The target is an HTH marR-type domain-containing protein from Actinoplanes cyaneus.

Target sequence: MGTETTSPAVGERVDARPGMAGLSRRLARAARVVAAAEATALHEEDLDPREYALLTVLIGGRLRTNQLARVMSTSGTTTRKLVDALTDRGLISRSAGRYDGRVRHVELTPAGENRIRNARAAVADAVGRLLAGAGFTDEAMARLGVLLDEIGRAPAPTGYALRPPPE

Starting minibinder sequence: SQLDKVLEYMESFKKDPEEGHPILLAGLFNLLKDDPEAFYELYEQHKSDPEYKADFLFVIKFHNS

In silico complex, binder last:
């Protein structure tokens, strides 16, 4: 008996915190499943996830391209490619600053506003259907959200953050 | 007003932090541009919350870049 086997329920020692050693991998797997559902819903809206993220930022108002890249935590080159593609599709527009023609801003067009509103609704519905199909009640979905928010607010154990640190 | 929009974004951020955060940052960039006095007053009101303080300082840092 050189292999690990599932032991009977009676008498087995169980960790006080079962499954916690693998928590990050379990969360990553769940995130991939949810992200796939989101990407599928976005595809029906003719958006990929990066385009969706860019349009989402612009809900908050127009930005200079370099500010947009900073908020998205992505390269200026990648940001410019996304801006070009979305501009060509009529979902965003470039405008010179009203007071300085050299300052380039990007903002949602009315078509872009409609597209991101519809995309956000489609994403929410797709995730809801995924979880309902897996047997989640609305109460369980709400409780999951709260627990994930609590994990997200936990202090990092190191000095490094995944997002820009506070100054 | 831009302040009213930012206050709405702050409420949305509380409900959905991951989706709301980039929207709030964009709103704060525009508030600093359009109404600096309102921006700094809002900063003073919220700077005791480390999460909001970090957002305000990020916007200040890259406003002039």

All structures and outcomes below are computed predictions of the binding interface, not measurements.

Step 1 is A26L. Ala26, in helix 2 of the binder, rests against Val57, Gly60 and Leu63 of the target. For the A26L variant, the predicted binding affinity declines sharply. The complex can no longer be modelled with confidence, probably because leucine is too large for a spot where the helix lies so close to the target. The starting design remains the reference, the best design so far, on which each mutation is made and judged.

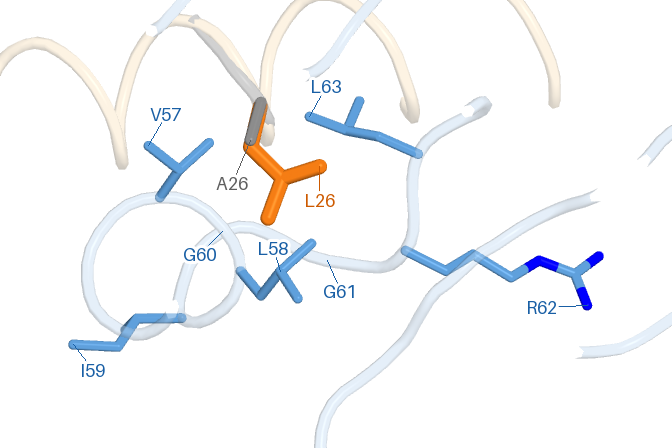
A26L overlaid on the reference pose near target Val57, Gly60 and Leu63, with the old side chain in gray, the new one in orange and target residues in blue. Here and below, any dashes link polar atoms that lie close in one sampled model; some don't hold up in repeat predictions, and the text doesn't count them.

Step 2 is Y43F, which removes a hydroxyl from helix 3. Tyr43 has no consistent contact with the target. The predicted call on Y43F: better. Phe43 also stays clear of the target, so the contacts do not explain the gain; an effect on the binder's own packing is one possibility. The Y43F variant becomes the reference.

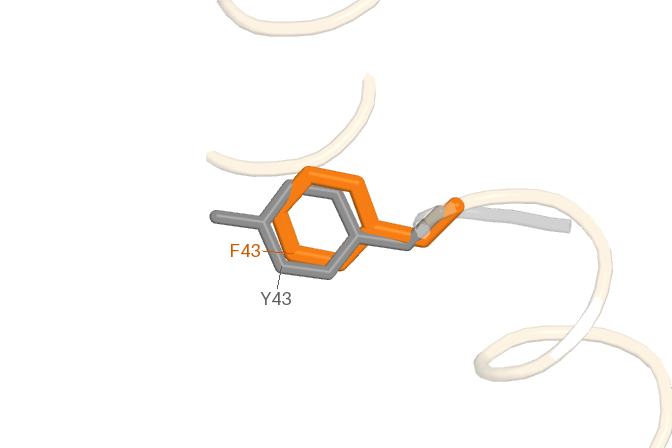
Y43F, with no target residue near enough to be shown.

Step 3 is S65D, at the binder's C-terminus. Ser65 hydrogen-bonds through its backbone to Arg64 and Asn66 of the target. The predicted effect of S65D is that binding gets stronger. Asp65 lies against the target's Asn66 and forms a salt bridge with its Arg70. A negative charge plausibly suits this arginine-rich patch. The reference now carries Y43F/S65D.

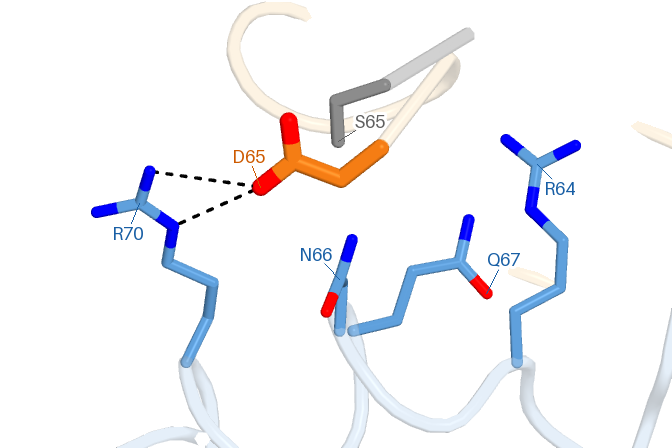
S65D beside target Arg64, Asn66, Gln67 and Arg70.

Step 4 is N30S. Asn30, in helix 2, hydrogen-bonds to the backbone of the target's Arg62. For the N30S variant, the computed affinity falls steeply. Ser30 keeps that bond, and the binder even adds a hydrogen bond from Glu19 to target Tyr52 and a salt bridge from Asp34 to target Arg62. However, binder Phe58 loses touch with target Val71. The shorter side chain may seat the binder differently, though the contacts hardly account for so large a drop. Asn30 stays.

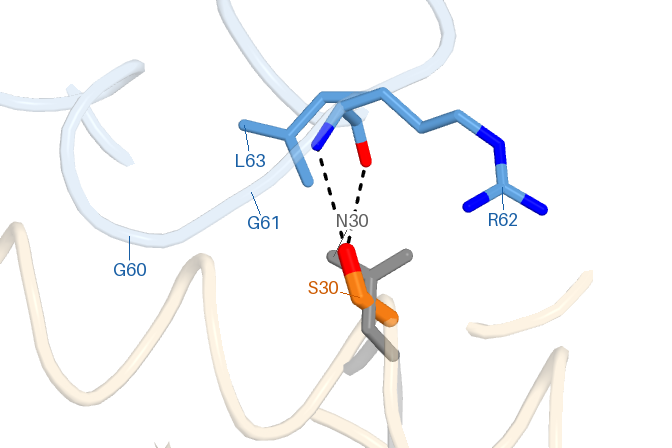
N30S beside the target segment from Gly60 to Leu63.

Step 5 is F29S. The ring of Phe29, in helix 2, covers Leu63, Gln67 and Val71 of the target. The predicted call on F29S: much worse. Ser29 only grazes Leu63 and Gln67, and binder residues 63 to 65 lose their backbone hydrogen bonds to target Gln67 and Arg64 and their contact with Asn66. New interactions, including a salt bridge from binder Asp34 to target Arg62, do not compensate. A small polar residue probably leaves this largely nonpolar patch poorly covered. Phe29 is retained.

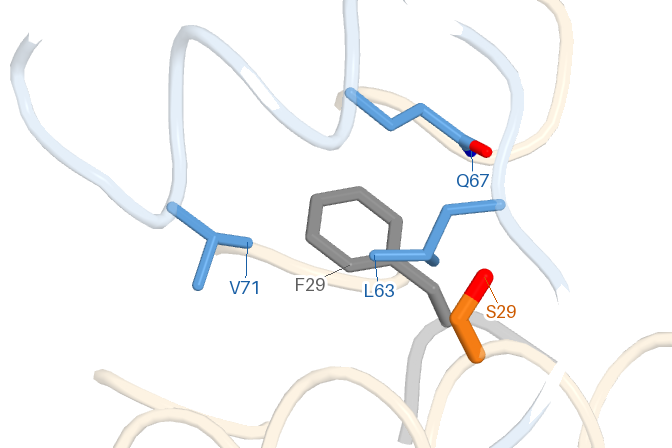
F29S with target Leu63, Gln67 and Val71.

Step 6 is Y9L. From helix 1, Tyr9 hydrogen-bonds to the backbone of target Ile59 and leans on Gly60. The expected effect of Y9L is that binding gets weaker. Leu9 has no hydroxyl for the hydrogen bond and scarcely reaches Gly60. Binder Lys5 takes over both contacts, but binder Pro22 parts from target Val57 and binder Asn64 from target Arg64. Tyrosine's combination of a flat ring and a polar tip seems better suited to this exposed backbone, and it is kept.

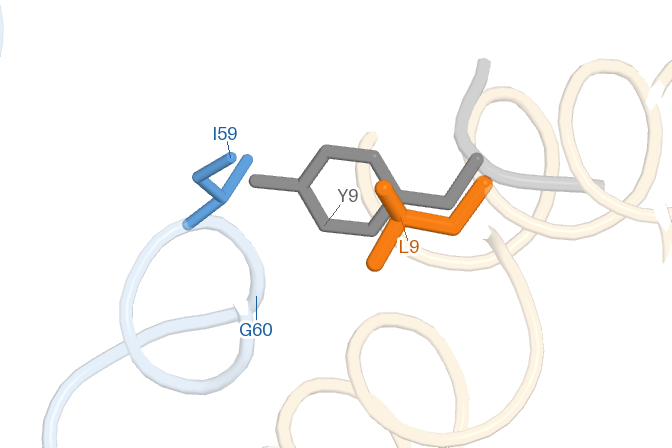
Y9L with target Ile59 and Gly60.

Step 7 is D65E, which lengthens the acidic side chain that touches target Asn66 and pairs with Arg70. For the D65E variant, the predicted affinity holds steady. Glu65 preserves the salt bridge while giving up the Asn66 contact, and binder Asn30 gains a contact with target Gly61. This suggests that the charge matters more than the exact length. With no clear gain, the reference keeps Asp65.

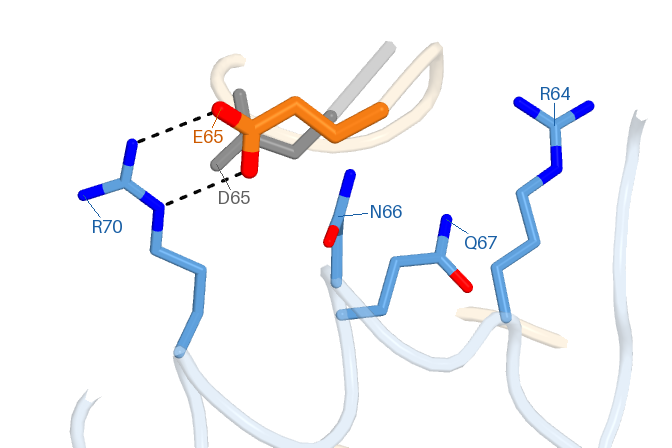
D65E among target Arg64, Asn66, Gln67 and Arg70.

Step 8 is F62D. Phe62, in helix 4, lies along the target's Arg70. The predicted call on F62D: worse. Asp62 still touches Arg70, forms salt bridges with it and with target Arg64, and hydrogen-bonds to target Gln67. Meanwhile, binder His63 and Asn64 lose their backbone hydrogen bonds to the target, and Asp65 leaves target Asn66. A second carboxylate so near Asp65 may compete for the same arginine and pull the tail out of place, so added salt bridges need not bring a net gain. Phe62 stays.

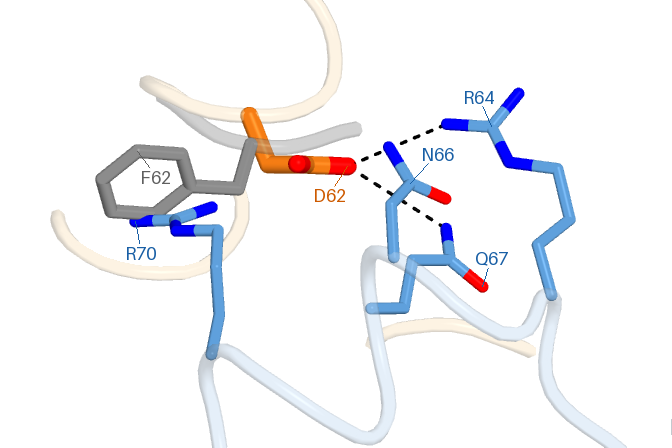
F62D among target Arg64, Asn66, Gln67 and Arg70.

Step 9 is F58H. Phe58, also in helix 4, sits against Arg70 and Val71 of the target. The modelled effect of F58H is that binding gets much weaker. His58 makes no lasting contact with the target, and binder Asp65 slips off target Asn66, although binder Glu19 and Asn30 pick up contacts. Histidine is aromatic too, but its smaller, more polar ring is probably a poor partner for valine and the hydrocarbon stem of arginine. The mutation is dropped.

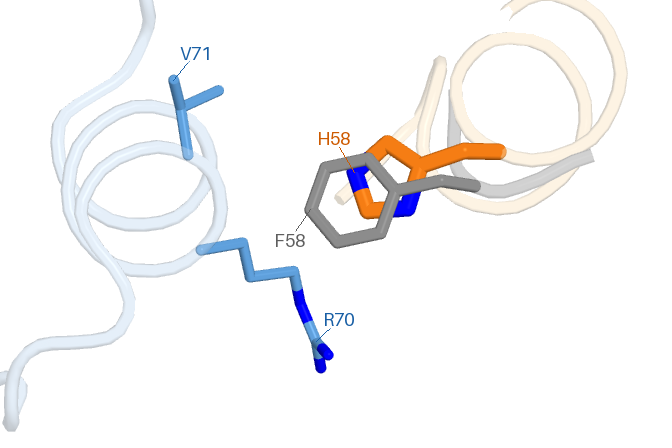
F58H with target Arg70 and Val71.

Step 10 is I23N. Ile23, in helix 2, nestles against Thr56 and Ile59 of the target. For the I23N variant, the predicted affinity drops greatly. No reliable binding arrangement emerges, so there are no new contacts to inspect. Asparagine is similar in size, but burying an amide against nonpolar groups costs it hydrogen bonds to water, which may explain the loss. The reference keeps Ile23.

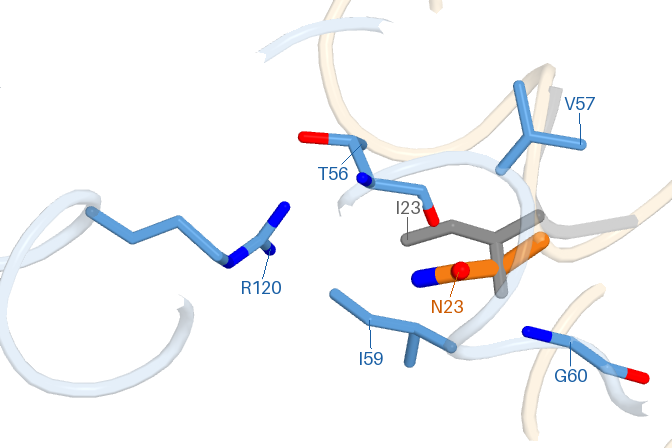
I23N overlaid on the reference pose, near target Thr56, Val57, Ile59, Gly60 and Arg120.

Step 11 is F62Y, which adds a hydroxyl to the ring lying along target Arg70. The predicted call on F62Y: no real difference. Tyr62 maintains that contact and makes a backbone hydrogen bond to target Gln67. There appears to be room for the hydroxyl but little to gain from it, and the reference is unchanged.

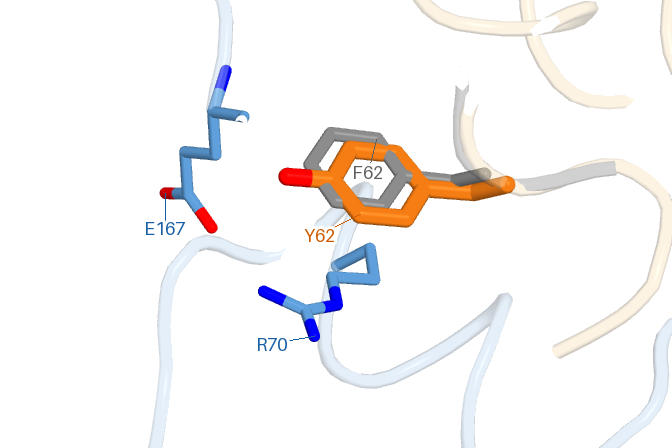
F62Y with target Arg70 and Glu167.

Step 12 is F62N, which replaces the same ring, the neighbor of target Arg70, with a small neutral amide. The expected effect of F62N is that binding gets neither stronger nor weaker. Asn62 both touches Arg70 and hydrogen-bonds to it, and binder Asp65 adds a backbone hydrogen bond to target Asn66. A ring is apparently optional here. Since asparagine and aspartate are nearly the same shape, the loss with F62D probably stems from charge. Phe62 remains in the reference.

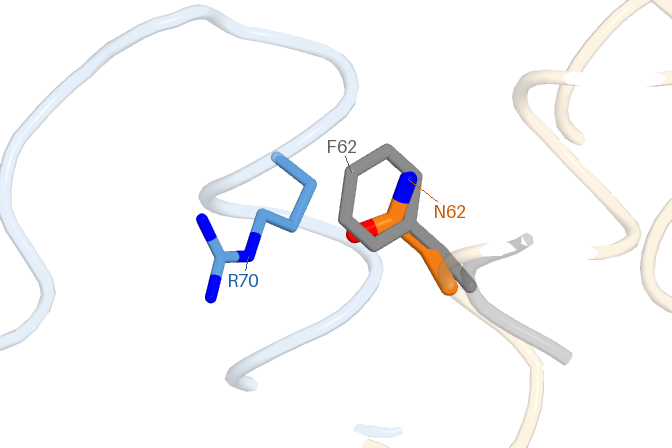
F62N beside target Arg70.

Step 13 is A26V, which puts a branched side chain where alanine meets target Val57, Gly60 and Leu63. For the A26V variant, the computed affinity declines severely. As with leucine, the binder has no dependable modelled position on the target. Even two extra methyl groups seem to be too much for the space, and valine is also less comfortable in a helix. Ala26 stays.

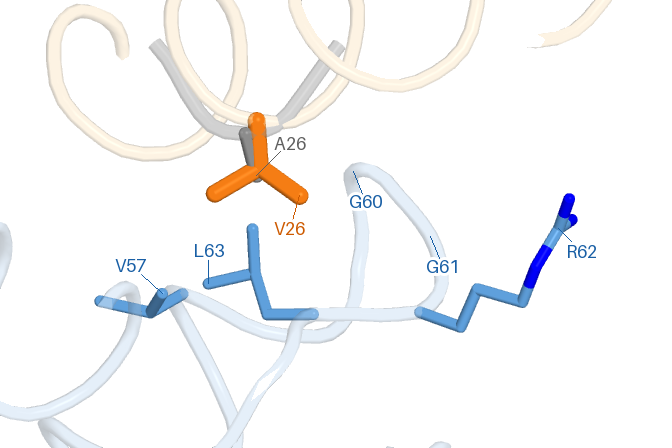
A26V with target Val57, Gly60, Gly61, Arg62 and Leu63.

Step 14 is F29Y, which adds a hydroxyl to the ring covering target Leu63, Gln67 and Val71. The predicted call on F29Y: much worse. Tyr29 touches the same residues, but the binder as a whole shifts on the target. The hydroxyl may not fit without that movement. Taken with F29S, this suggests a site that needs a nonpolar group of closely matched size, unlike position 62, which accepts the same substitution. Phe29 is kept.

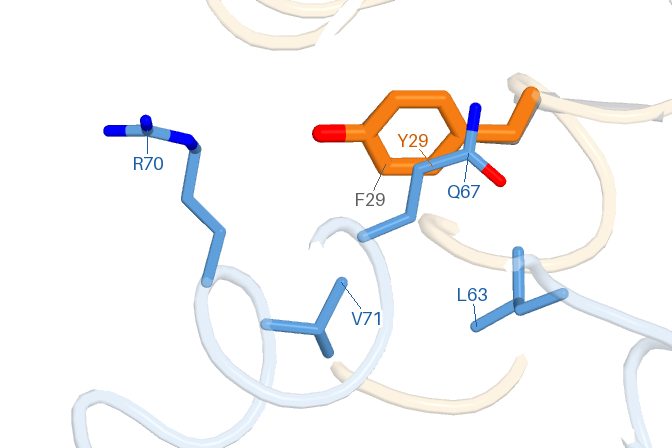
F29Y with target Leu63, Gln67, Arg70 and Val71.

Step 15 is A26S, which adds a hydroxyl to the methyl group facing target Val57, Gly60 and Leu63. The predicted effect of A26S is that binding stays about as strong. Ser26 retains those contacts and hydrogen-bonds to the backbone of Val57 and Gly60, while binder Glu19 reaches target Tyr52 and binder Asn30 meets target Gly61. Size thus seems to be the main constraint, and the new bonds may simply repay the cost of burying the hydroxyl. The reference keeps alanine.

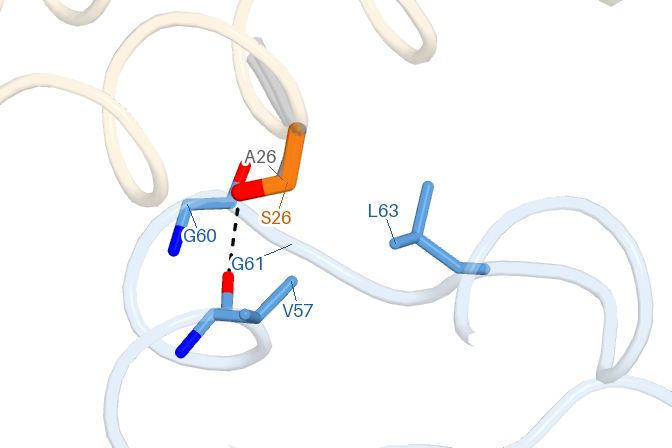
A26S with target Val57, Gly60, Gly61 and Leu63.

Step 16 is E19S. Glu19, early in helix 2, forms a salt bridge with the target's Arg120. For the E19S variant, the modelled affinity declines. Ser19 merely brushes target Thr56 and Arg120, and at the other end of the interface binder Asp65 loses its contact with target Asn66. Serine lacks both the charge and the reach for the salt bridge, which is the likely cause. Glu19 is retained.

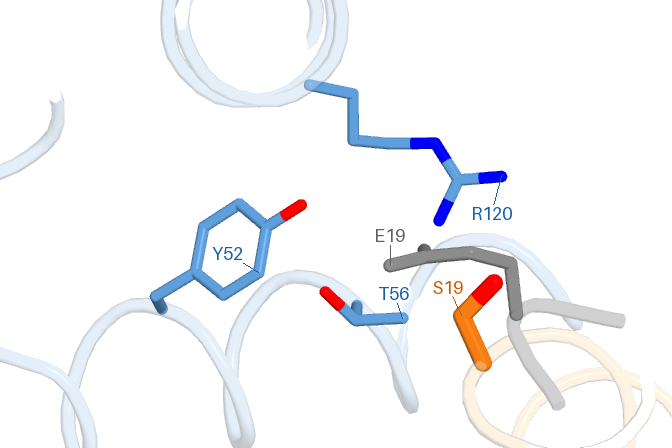
E19S with target Tyr52, Thr56 and Arg120.

Step 17 is G27N. Gly27, in helix 2, shares a backbone-to-backbone hydrogen bond with the target's Gly60. The predicted call on G27N: far worse. Asn27 keeps that bond, and its side chain also touches Gly60 and hydrogen-bonds to its backbone. But binder Tyr9 loses its hold on target Ile59 and Gly60, and binder Pro22 separates from target Val57. The new side chain probably acts as a wedge, making local contacts at its neighbors' expense. Gly27 stays.

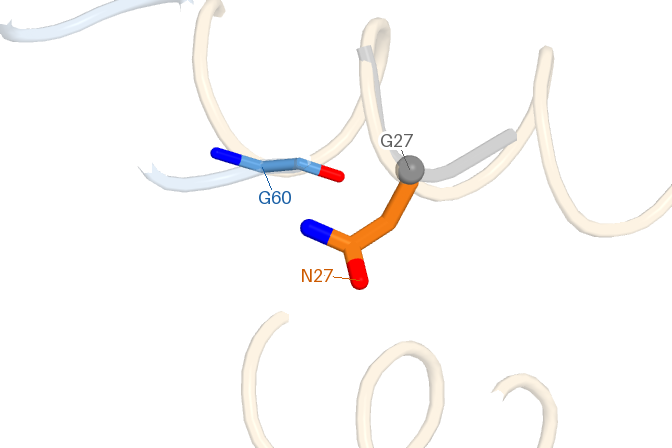
G27N beside target Gly60.

Step 18 is D65Q, which puts a neutral amide in place of the carboxylate that touches target Asn66 and pairs with Arg70. The expected effect of D65Q is that binding gets weaker. Gln65 makes only a glancing contact with target Arg64, the salt bridge is gone, and binder Asn64 loses its backbone hydrogen bond to that same Arg64. Glutamate, almost identical in shape, was tolerated, so the missing charge is the likely reason. Asp65 is kept.

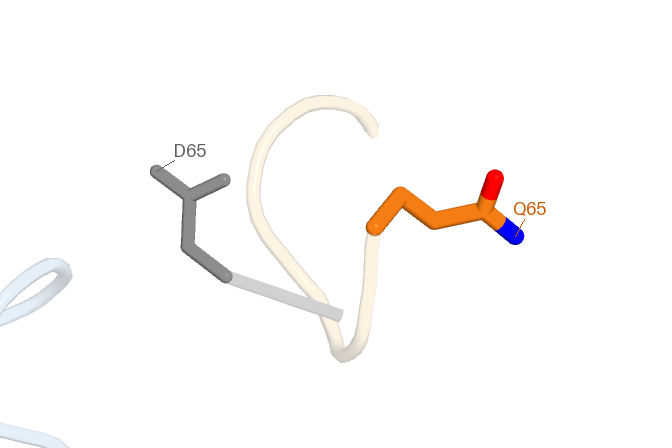
D65Q, with the reference binder overlaid on the new pose and no target residue near enough to be shown.

The best design overall is Y43F/S65D. It is predicted to bind much better than the starting design, and its interface is modelled with confidence.

Final sequence: SQLDKVLEYMESFKKDPEEGHPILLAGLFNLLKDDPEAFYELFEQHKSDPEYKADFLFVIKFHND

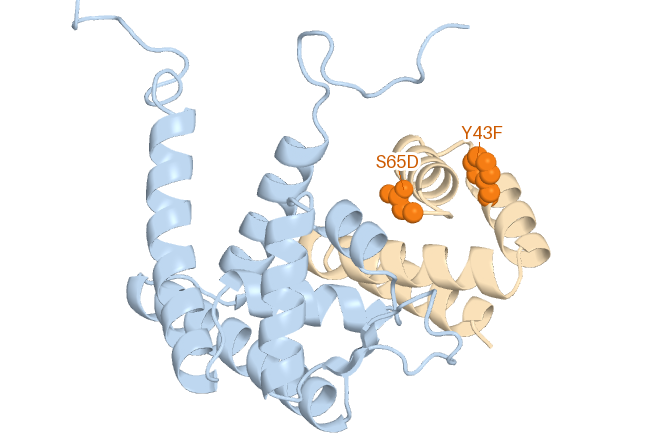
The final complex, with the target in pale blue, the binder in pale orange and the side chains of Phe43 and Asp65 as orange spheres.

The predictions favor a binder whose helix 2 lies tightly against the target from Thr56 to Leu63. That calls for a small residue, alanine or serine, at binder position 26 and for glycine at 27. Around this close approach, the preferred side chains are nonpolar: Ile23 against target Thr56 and Ile59, Phe29 over Leu63, Gln67 and Val71, and Phe58 against Arg70 and Val71. Binder Tyr9 and Asn30 supply hydrogen bonds to the target backbone at Ile59 and Arg62, and neither shorter replacement tried does as well.

At the edges, the predictions favor acidic residues placed to meet arginines: Glu19 for target Arg120, and aspartate or glutamate at position 65 for target Arg70. Binder position 62 accepts phenylalanine, tyrosine or asparagine, and away from the interface phenylalanine is preferred to tyrosine at 43. They disfavor added bulk at 26 or 27, polar replacements at 23, 29 or 58, loss of the charge at 19 or 65, and aspartate at 62, whose new salt bridges come with lost contacts in the binder's tail.